A nanobody interface on a putative pterin-4-alpha-carbinolamine dehydratase

A histidine, able both to pack against aromatic rings and to form hydrogen bonds, marked one side of the mostly helical site studied here. The target was a putative pterin-4-alpha-carbinolamine dehydratase from Rhodospirillales, or possibly one domain of it, and the binder was a 124-residue nanobody. All structures and effects on binding were computed, not measured.

Target sequence: MSDRLVGAHRQTALKELHGWSEVLERDAIRKTYHFADFPAAWGFMNQVALLAEKTGHHPEWFNDLGRVEVILYTRSADAVTPADIEFAHRLDQMAPLHDR

Starting nanobody: EVQLVESGGGLVQPGGSLRLSCAASGRTFNTIYMGWYRQAPGKGRELVAGIFSSTGLKGYADSVKGRFTISRDNAKNTLYLQMNSLRPEDTAVYYCAFWVAPGPGSRDPFTIYWGQGTLVTVSS

Predicted complex (target, then binder):
């Protein structure tokens, strides 16, 4: 509960993240990445998988060809925490503007 | 292992100012988020302000926005909270927290290290 990001701080953090939105009826955030083709999407997913193992933070995700849908929340808090925002920023750095 | 020591609390009149400091030591290089929390008598601990390590983005609770400023000095490994225009409802024990990412293979995305707290009393 003290781990949950709420209020104005949450809104400021989400505003800084481009393309991330709240999931309806869940305390989680989501983004869909669009890549030119499957190899590009797969490359992104492999980089994210390595980051997930390094940081202990694993997304829920779905891939269909060049499309990758990512959902983030902190399982131990059952909510969005600062860790989810930090991870989202890292993902955006792996998928720069041309793939958004 | 991270150790945090807060200082700067005290008694102050409404409208006054205080500056809190949080000196961090130990393995702080994997810190992903730093924040100030407070716990008023009979209430839960709440996040007051925080800084994301990678971007430097700062955020504030609605109740303190415009009055409090969080900052950090990376060379001194110290987190600050400048508190201006203090009100009686700001009375609380203030805690510093560092969110530290675990090493490879962990299933938890962070460990939160807490200081012992510093009391701020705003009373006429």
């Amino acid at each position: 509960m003290s781990d949950r990001l709420v209020g104005a701080h949450r809104q400021t953090a989400l505003k800084e993240l481009h393309g991330w939105s709240e999931v309806l009826e869940r305390d989680a955030i989501r983004k869909t990445y669009h890549f030119a083709d499957f190899p590009a999407a797969w490359g992104f997913m492999n980089q994210v998988a390595l980051l997930a193992e390094k940081t202990g933070h694993h997304p829920e995700w779905f891939n269909d060809l060049g499309r990758v849908e990512v959902i983030l929340y902190t399982r131990s808090a059952d909510a969005v925490t600062p860790a989810d925002i930090e991870f989202a920023h890292r993902l955006d750095q792996m998928a720069p503007l041309h793939d958004r | 292992e991270v150790q945090l020591v807060e200082s700067g609390g005290g008694l102050v009149q409404p409208g006054g100012s205080l500056r809190l400091s949080c000196a961090a030591s130990g393995r702080t290089f994997n810190t992903i988020y730093m924040g100030w929390y407070r716990q008023a008598p009979g209430k839960g601990r709440e996040l007051v302000a925080g800084i994301f390590s990678s971007t430097g983005l700062k955020g504030y609770a609605d109740s303190v926005k415009g009055r409090f400023t969080i900052s950090r000095d990376n060379a001194k490994n110290t987190l600050y909270l400048q508190m201006n225009s203090l009100r009686p409802e700001d009375t609380a024990v203030y805690y510093c927290a560092f969110w530290v990412a675990p090493g490879p293979g962990s299933r938890d995305p962070f460990t939160i290290y807490w200081g012992q707290g510093t009391l701020v009393t705003v009373s006429s």

Residues were numbered sequentially along each chain, not by an antibody convention. That histidine, target His9, initially lay against binder Tyr33 and Phe52, while CDR3 reached across to target Asp3, Glu53 and Thr74. Each design was made from, and compared with, the best one so far, termed the template.

(1) R107Y left the modelled interaction essentially unchanged. Arg107 in CDR3 had only grazed target Gly56, whereas the tyrosine packed against target His58, and binder Pro102 settled onto target Thr55. These added contacts brought no clear gain, and the template was retained.

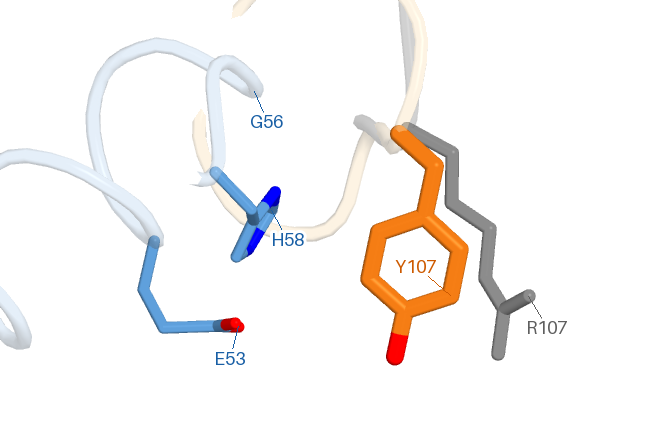
R107Y near target Glu53, Gly56 and His58, with the old side chain gray, the new one orange and target residues blue. Only one of the repeated predictions is pictured each time, with dashes for its possible hydrogen bonds; only those that persist from model to model count as bonds in the text.

(2) L57P was strongly disfavored by the calculation. Leu57 in CDR2 had rested on a target helix at Thr12, Ala13 and Glu16, and the variant could not be placed with confidence. Proline is shorter and lacks a backbone NH, so it may have both removed this packing and distorted CDR2.

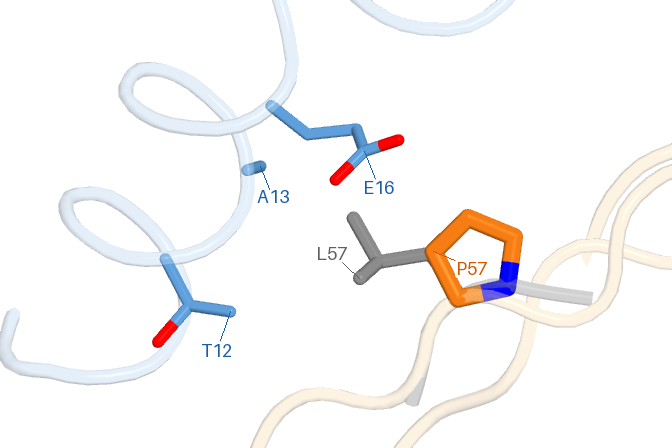
L57P laid onto the template's pose, beside target Thr12, Ala13 and Glu16.

(3) With G59Y, the modelled interaction got weaker. Gly59 in CDR2 had scarcely met target His9, while the tyrosine packed on it and on Ala8. However, binder Phe52 lost His9, Leu57 lost target Ala13, and Gly105 lost its backbone hydrogen bond to target Glu53. The added ring appeared to displace more useful contacts than it supplied.

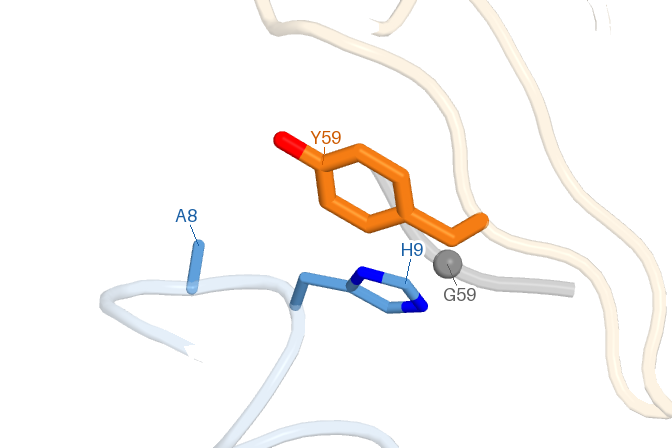
G59Y beside target Ala8 and His9.

(4) I32V/S53G underperformed badly in silico. Ile32 in CDR1 had packed on target Ala83, and Ser53 in CDR2 had lightly touched target Glu86. No reliable pose emerged, so shorter reach at position 32 could not be distinguished from a looser backbone at 53 as the possible cause.

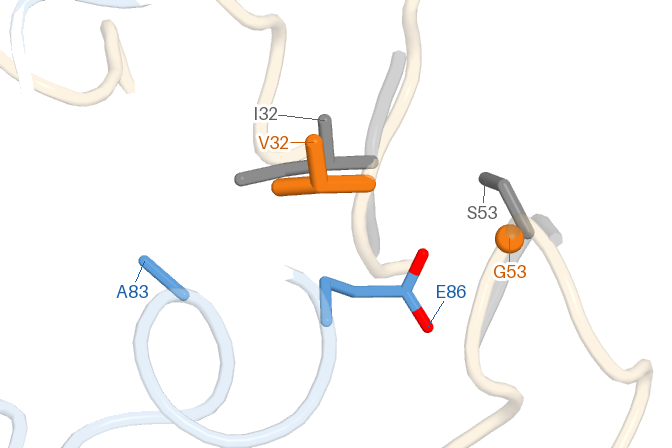
I32V/S53G with target Ala83 and Glu86.

(5) The calculation also heavily disfavored F52I/W99F. Phe52 in CDR2 had covered target His9, Ala13, Pro82 and Ile85, and Trp99 in CDR3 had lain on target Asp3, Thr81 and Pro82. The variant had no dependable placement, plausibly because shrinking both side chains left the surface around Pro82 poorly filled.

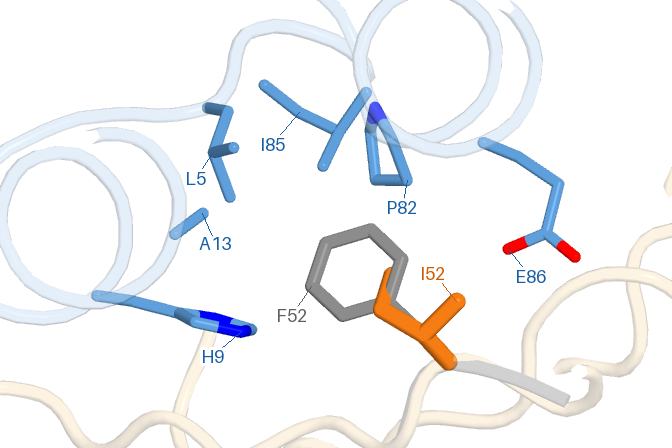
F52I laid onto the template's pose, among target His9, Ala13, Pro82 and Ile85.

(6) P109N made little difference in silico and was not kept. Pro109 in CDR3 had packed on target His57, Thr74 and Ala83, whereas asparagine merely brushed target Thr55 and Gly56. Binder Arg45 gained a contact with target Met1. Either the proline's packing was dispensable or the new contact offset its loss.

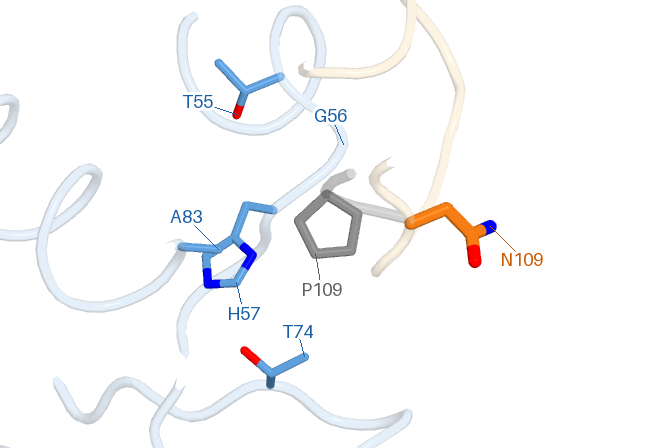
P109N near target Thr55, Gly56, His57, Thr74 and Ala83.

(7) F52V/F110Y made the modelled interaction much weaker. Valine gave up the packing of Phe52, keeping only marginal contact with target Ile85 and Glu86. In CDR3, Tyr110 preserved the phenylalanine's contacts with target Thr74 and Ala83, and also packed on and hydrogen-bonded to target Asp3. Elsewhere, binder Arg45 reached target Met1 and Pro109 left target Ala83. The missing ring at 52 was the likelier cause, although it was not tested alone.

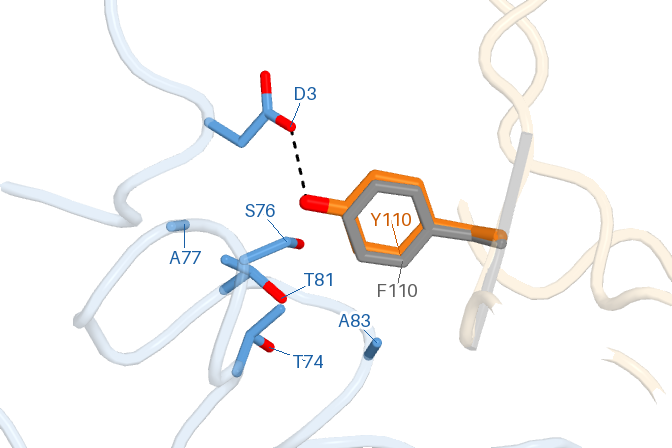
F110Y beside target Asp3, Thr74 and Ala83.

(8) I112D fell far below the template in silico. Ile112 in CDR3 had made only slight contact with target Asp3, too little to explain why the variant lacked a credible pose. Repulsion between the two aspartates, or lost hydrophobic support for CDR3, may have been responsible.

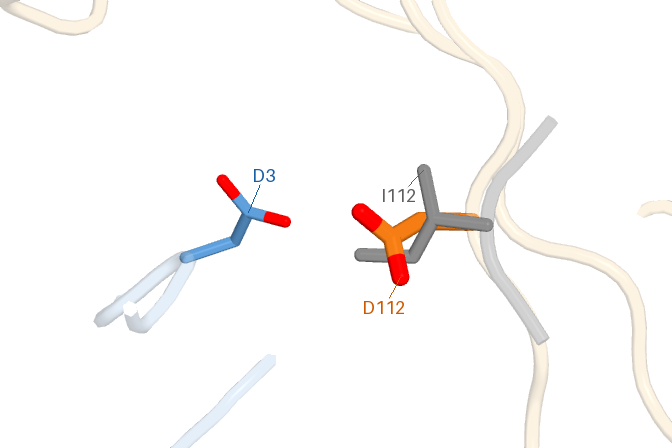
I112D near target Asp3.

(9) Y33L/R107K was sharply disfavored by the calculation and yielded no trustworthy pose. Tyr33 in CDR1 had hydrogen-bonded to target His9 and packed on both His9 and Pro82, while Arg107 had only skimmed target Gly56. Since leucine cannot form that side-chain bond and position 107 had already tolerated tyrosine, suspicion fell mainly on Y33L.

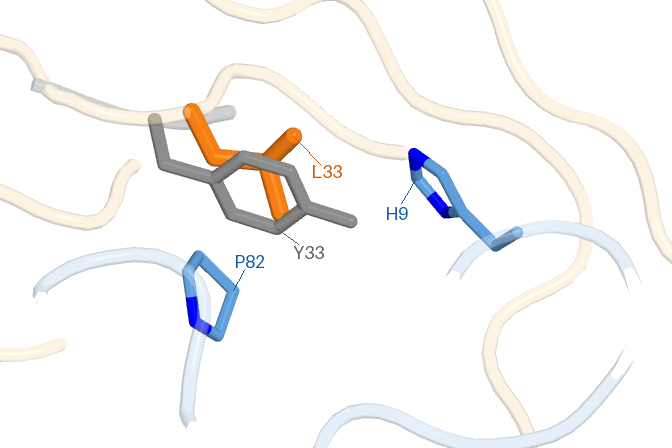
Y33L beside target His9 and Pro82.

(10) F52P/F110I underperformed by a wide margin in silico, and its placement was uncertain. The pair removed the ring covering target His9, Ala13, Pro82 and Ile85 along with the ring on target Thr74 and Ala83. Either loss, or backbone strain from proline, could have accounted for the result.

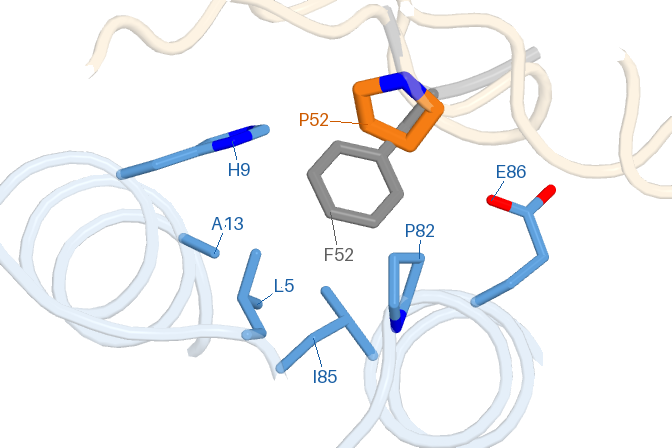
F52P laid onto the template's pose, facing target His9, Ala13, Pro82 and Ile85.

(11) For F52Y/S54A, the modelled interaction was again far weaker, with no reliable pose. Ser54 in CDR2 had hydrogen-bonded to target Glu86 through both backbone and side chain, and alanine removed its hydroxyl. Tyrosine kept the ring at 52 but added a polar group where phenylalanine had met a largely nonpolar patch. The two effects could not be separated.

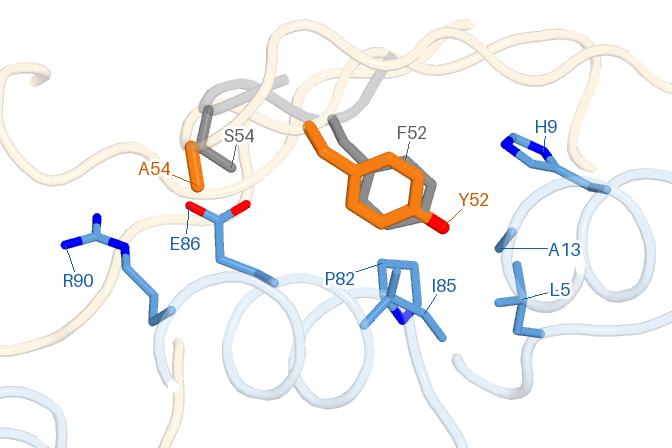
F52Y/S54A with target His9, Ala13, Pro82, Ile85 and Glu86.

(12) A101E was favored by the calculation and became the new template. Ala101 in CDR3 had made no lasting target contact. Glutamate packed on target Thr55 and formed a salt bridge with target Arg90, so its length and negative charge probably recruited a previously unused partner.

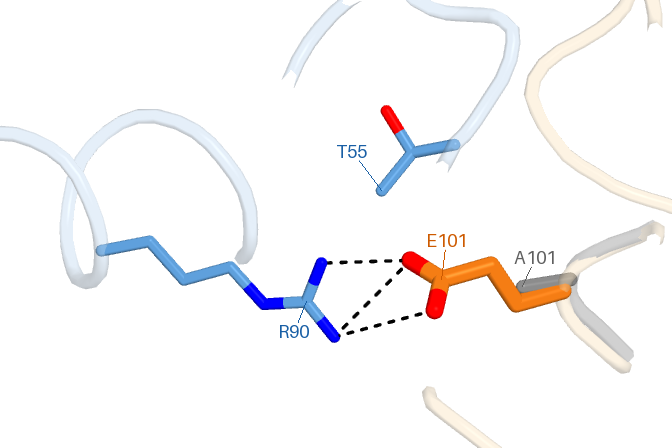
A101E with target Thr55 and Arg90.

(13) P102G/R107F outperformed that template in silico, and both substitutions were carried forward. Pro102 in CDR3 had grazed target Lys54 and Thr55; glycine, which is flexible and has a backbone NH, made a main-chain hydrogen bond with Thr55. Phe107 exchanged the arginine's glancing contact with target Gly56 for packing on His58, while binder Pro109 lost target Ala83. Similar ring packing had been neutral in design 1, hinting at a role for the glycine, but neither substitution was isolated.

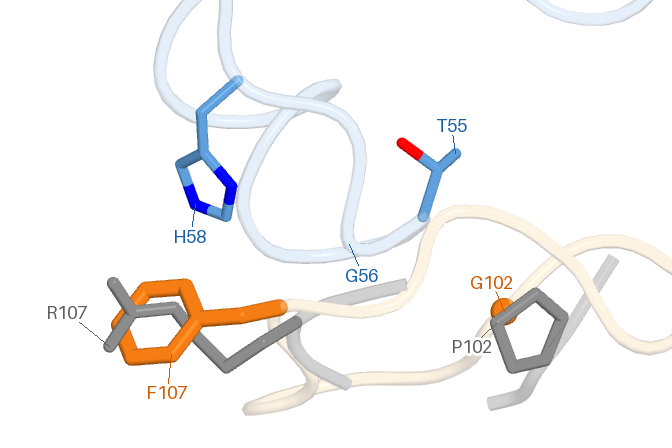
P102G/R107F near target Thr55, Gly56 and His58.

(14) The modelled interaction weakened with P109L. Pro109 now packed only on target His57, and leucine kept that contact while regaining Ala83. The contacts therefore did not explain the decline, nor was loss of proline's rigidity a sufficient account, since asparagine had been tolerated in the earlier template.

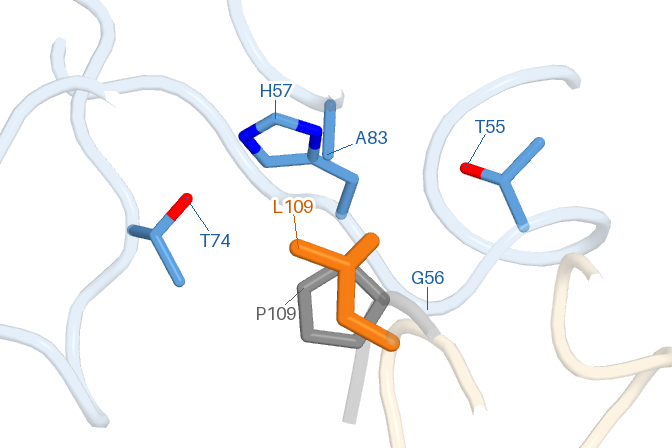
P109L near target His57, Thr74 and Ala83.

(15) F52L/G105I was strongly disfavored in silico. Leucine retained target Pro82 and Ile85 but lost His9, Ala13 and Glu86, all touched by Phe52 in this template. In CDR3, Ile105 only brushed target Glu53, to which glycine had made a main-chain hydrogen bond. Incomplete filling of the patch and a branched residue constraining the loop may both have contributed.

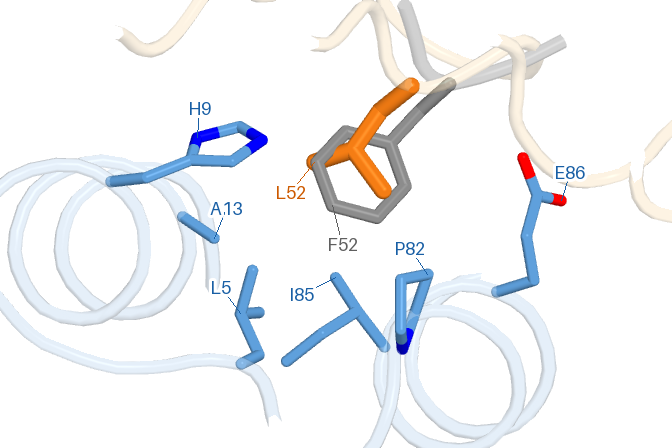
F52L among target His9, Ala13, Pro82, Ile85 and Glu86.

(16) S53K/P104V performed about as well as the template in silico and was not adopted. Ser53 had made marginal contact with target Glu86, and Pro104 in CDR3 with target Glu53 and Lys54. Lys53 gained a backbone hydrogen bond to Glu86, though no salt bridge, and Val104 gained a main-chain bond with Lys54. The contacts left the lack of benefit unexplained.

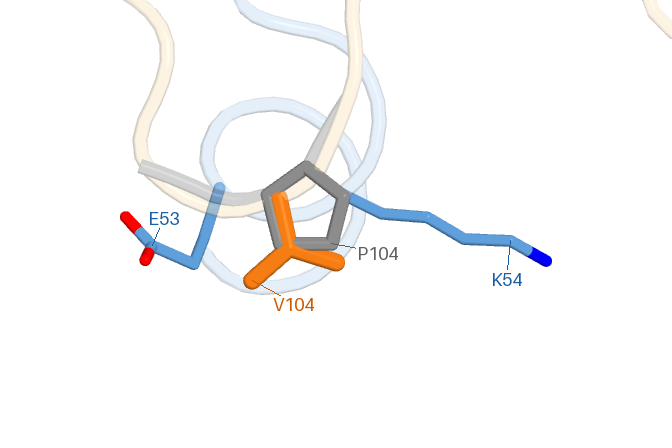
P104V beside target Glu53 and Lys54.

(17) With S54R/F110Y, the modelled interaction got stronger, and both substitutions were kept. Arg54 replaced the serine's hydrogen bonds to target Glu86 with packing and a salt bridge. Tyr110 again added packing and a hydrogen bond at target Asp3 while holding Thr74 and Ala83. Each gave an acidic residue a suitable partner, but their shares of the gain were unresolved.

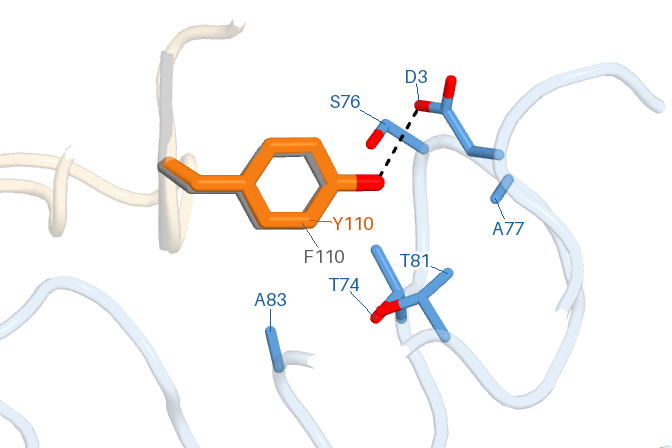
F110Y with target Asp3, Thr74 and Ala83.

Design 17 was the best overall. Carrying S54R/A101E/P102G/R107F/F110Y, it far outperformed the starting nanobody in silico and had a confidently predicted interface.

Final nanobody: EVQLVESGGGLVQPGGSLRLSCAASGRTFNTIYMGWYRQAPGKGRELVAGIFSRTGLKGYADSVKGRFTISRDNAKNTLYLQMNSLRPEDTAVYYCAFWVEGGPGSFDPYTIYWGQGTLVTVSS

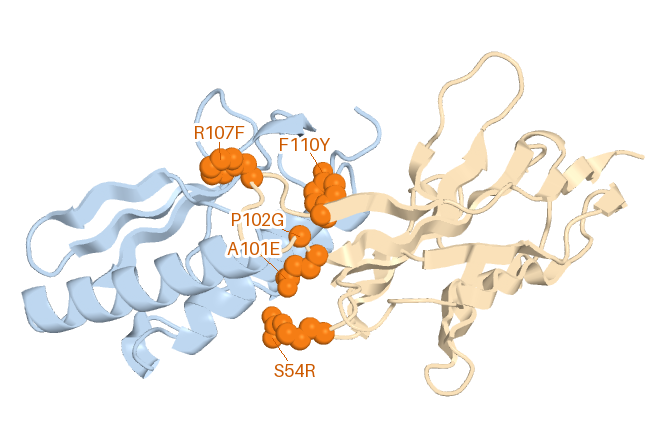
The final complex, with the target pale blue, the binder pale orange and side chains that differ from the start as orange spheres.

Taken together, the predictions favored an aromatic core of binder Tyr33, Phe52 and Trp99 over target His9, Pro82 and their neighbors, flanked by the aliphatic Ile32 and Leu57. Every design replacing one of these fared far worse, although only Leu57 was changed alone. Around the core, the calculation favored complementary polar groups, most clearly glutamate at binder position 101 opposite target Arg90. Arginine at 54 facing target Glu86 and tyrosine at 110 facing target Asp3 were supported as a pair, as were glycine at 102 against target Thr55 and phenylalanine at 107 on target His58.

The predictions argued against proline at binder position 57, a bulky ring at 59, leucine at 109 and aspartate at 112, and less directly against replacing Phe52 or Gly105. Added contacts alone did not ensure a gain: the favored designs brought charged or hydrogen-bonding partners to the rim while leaving the core intact.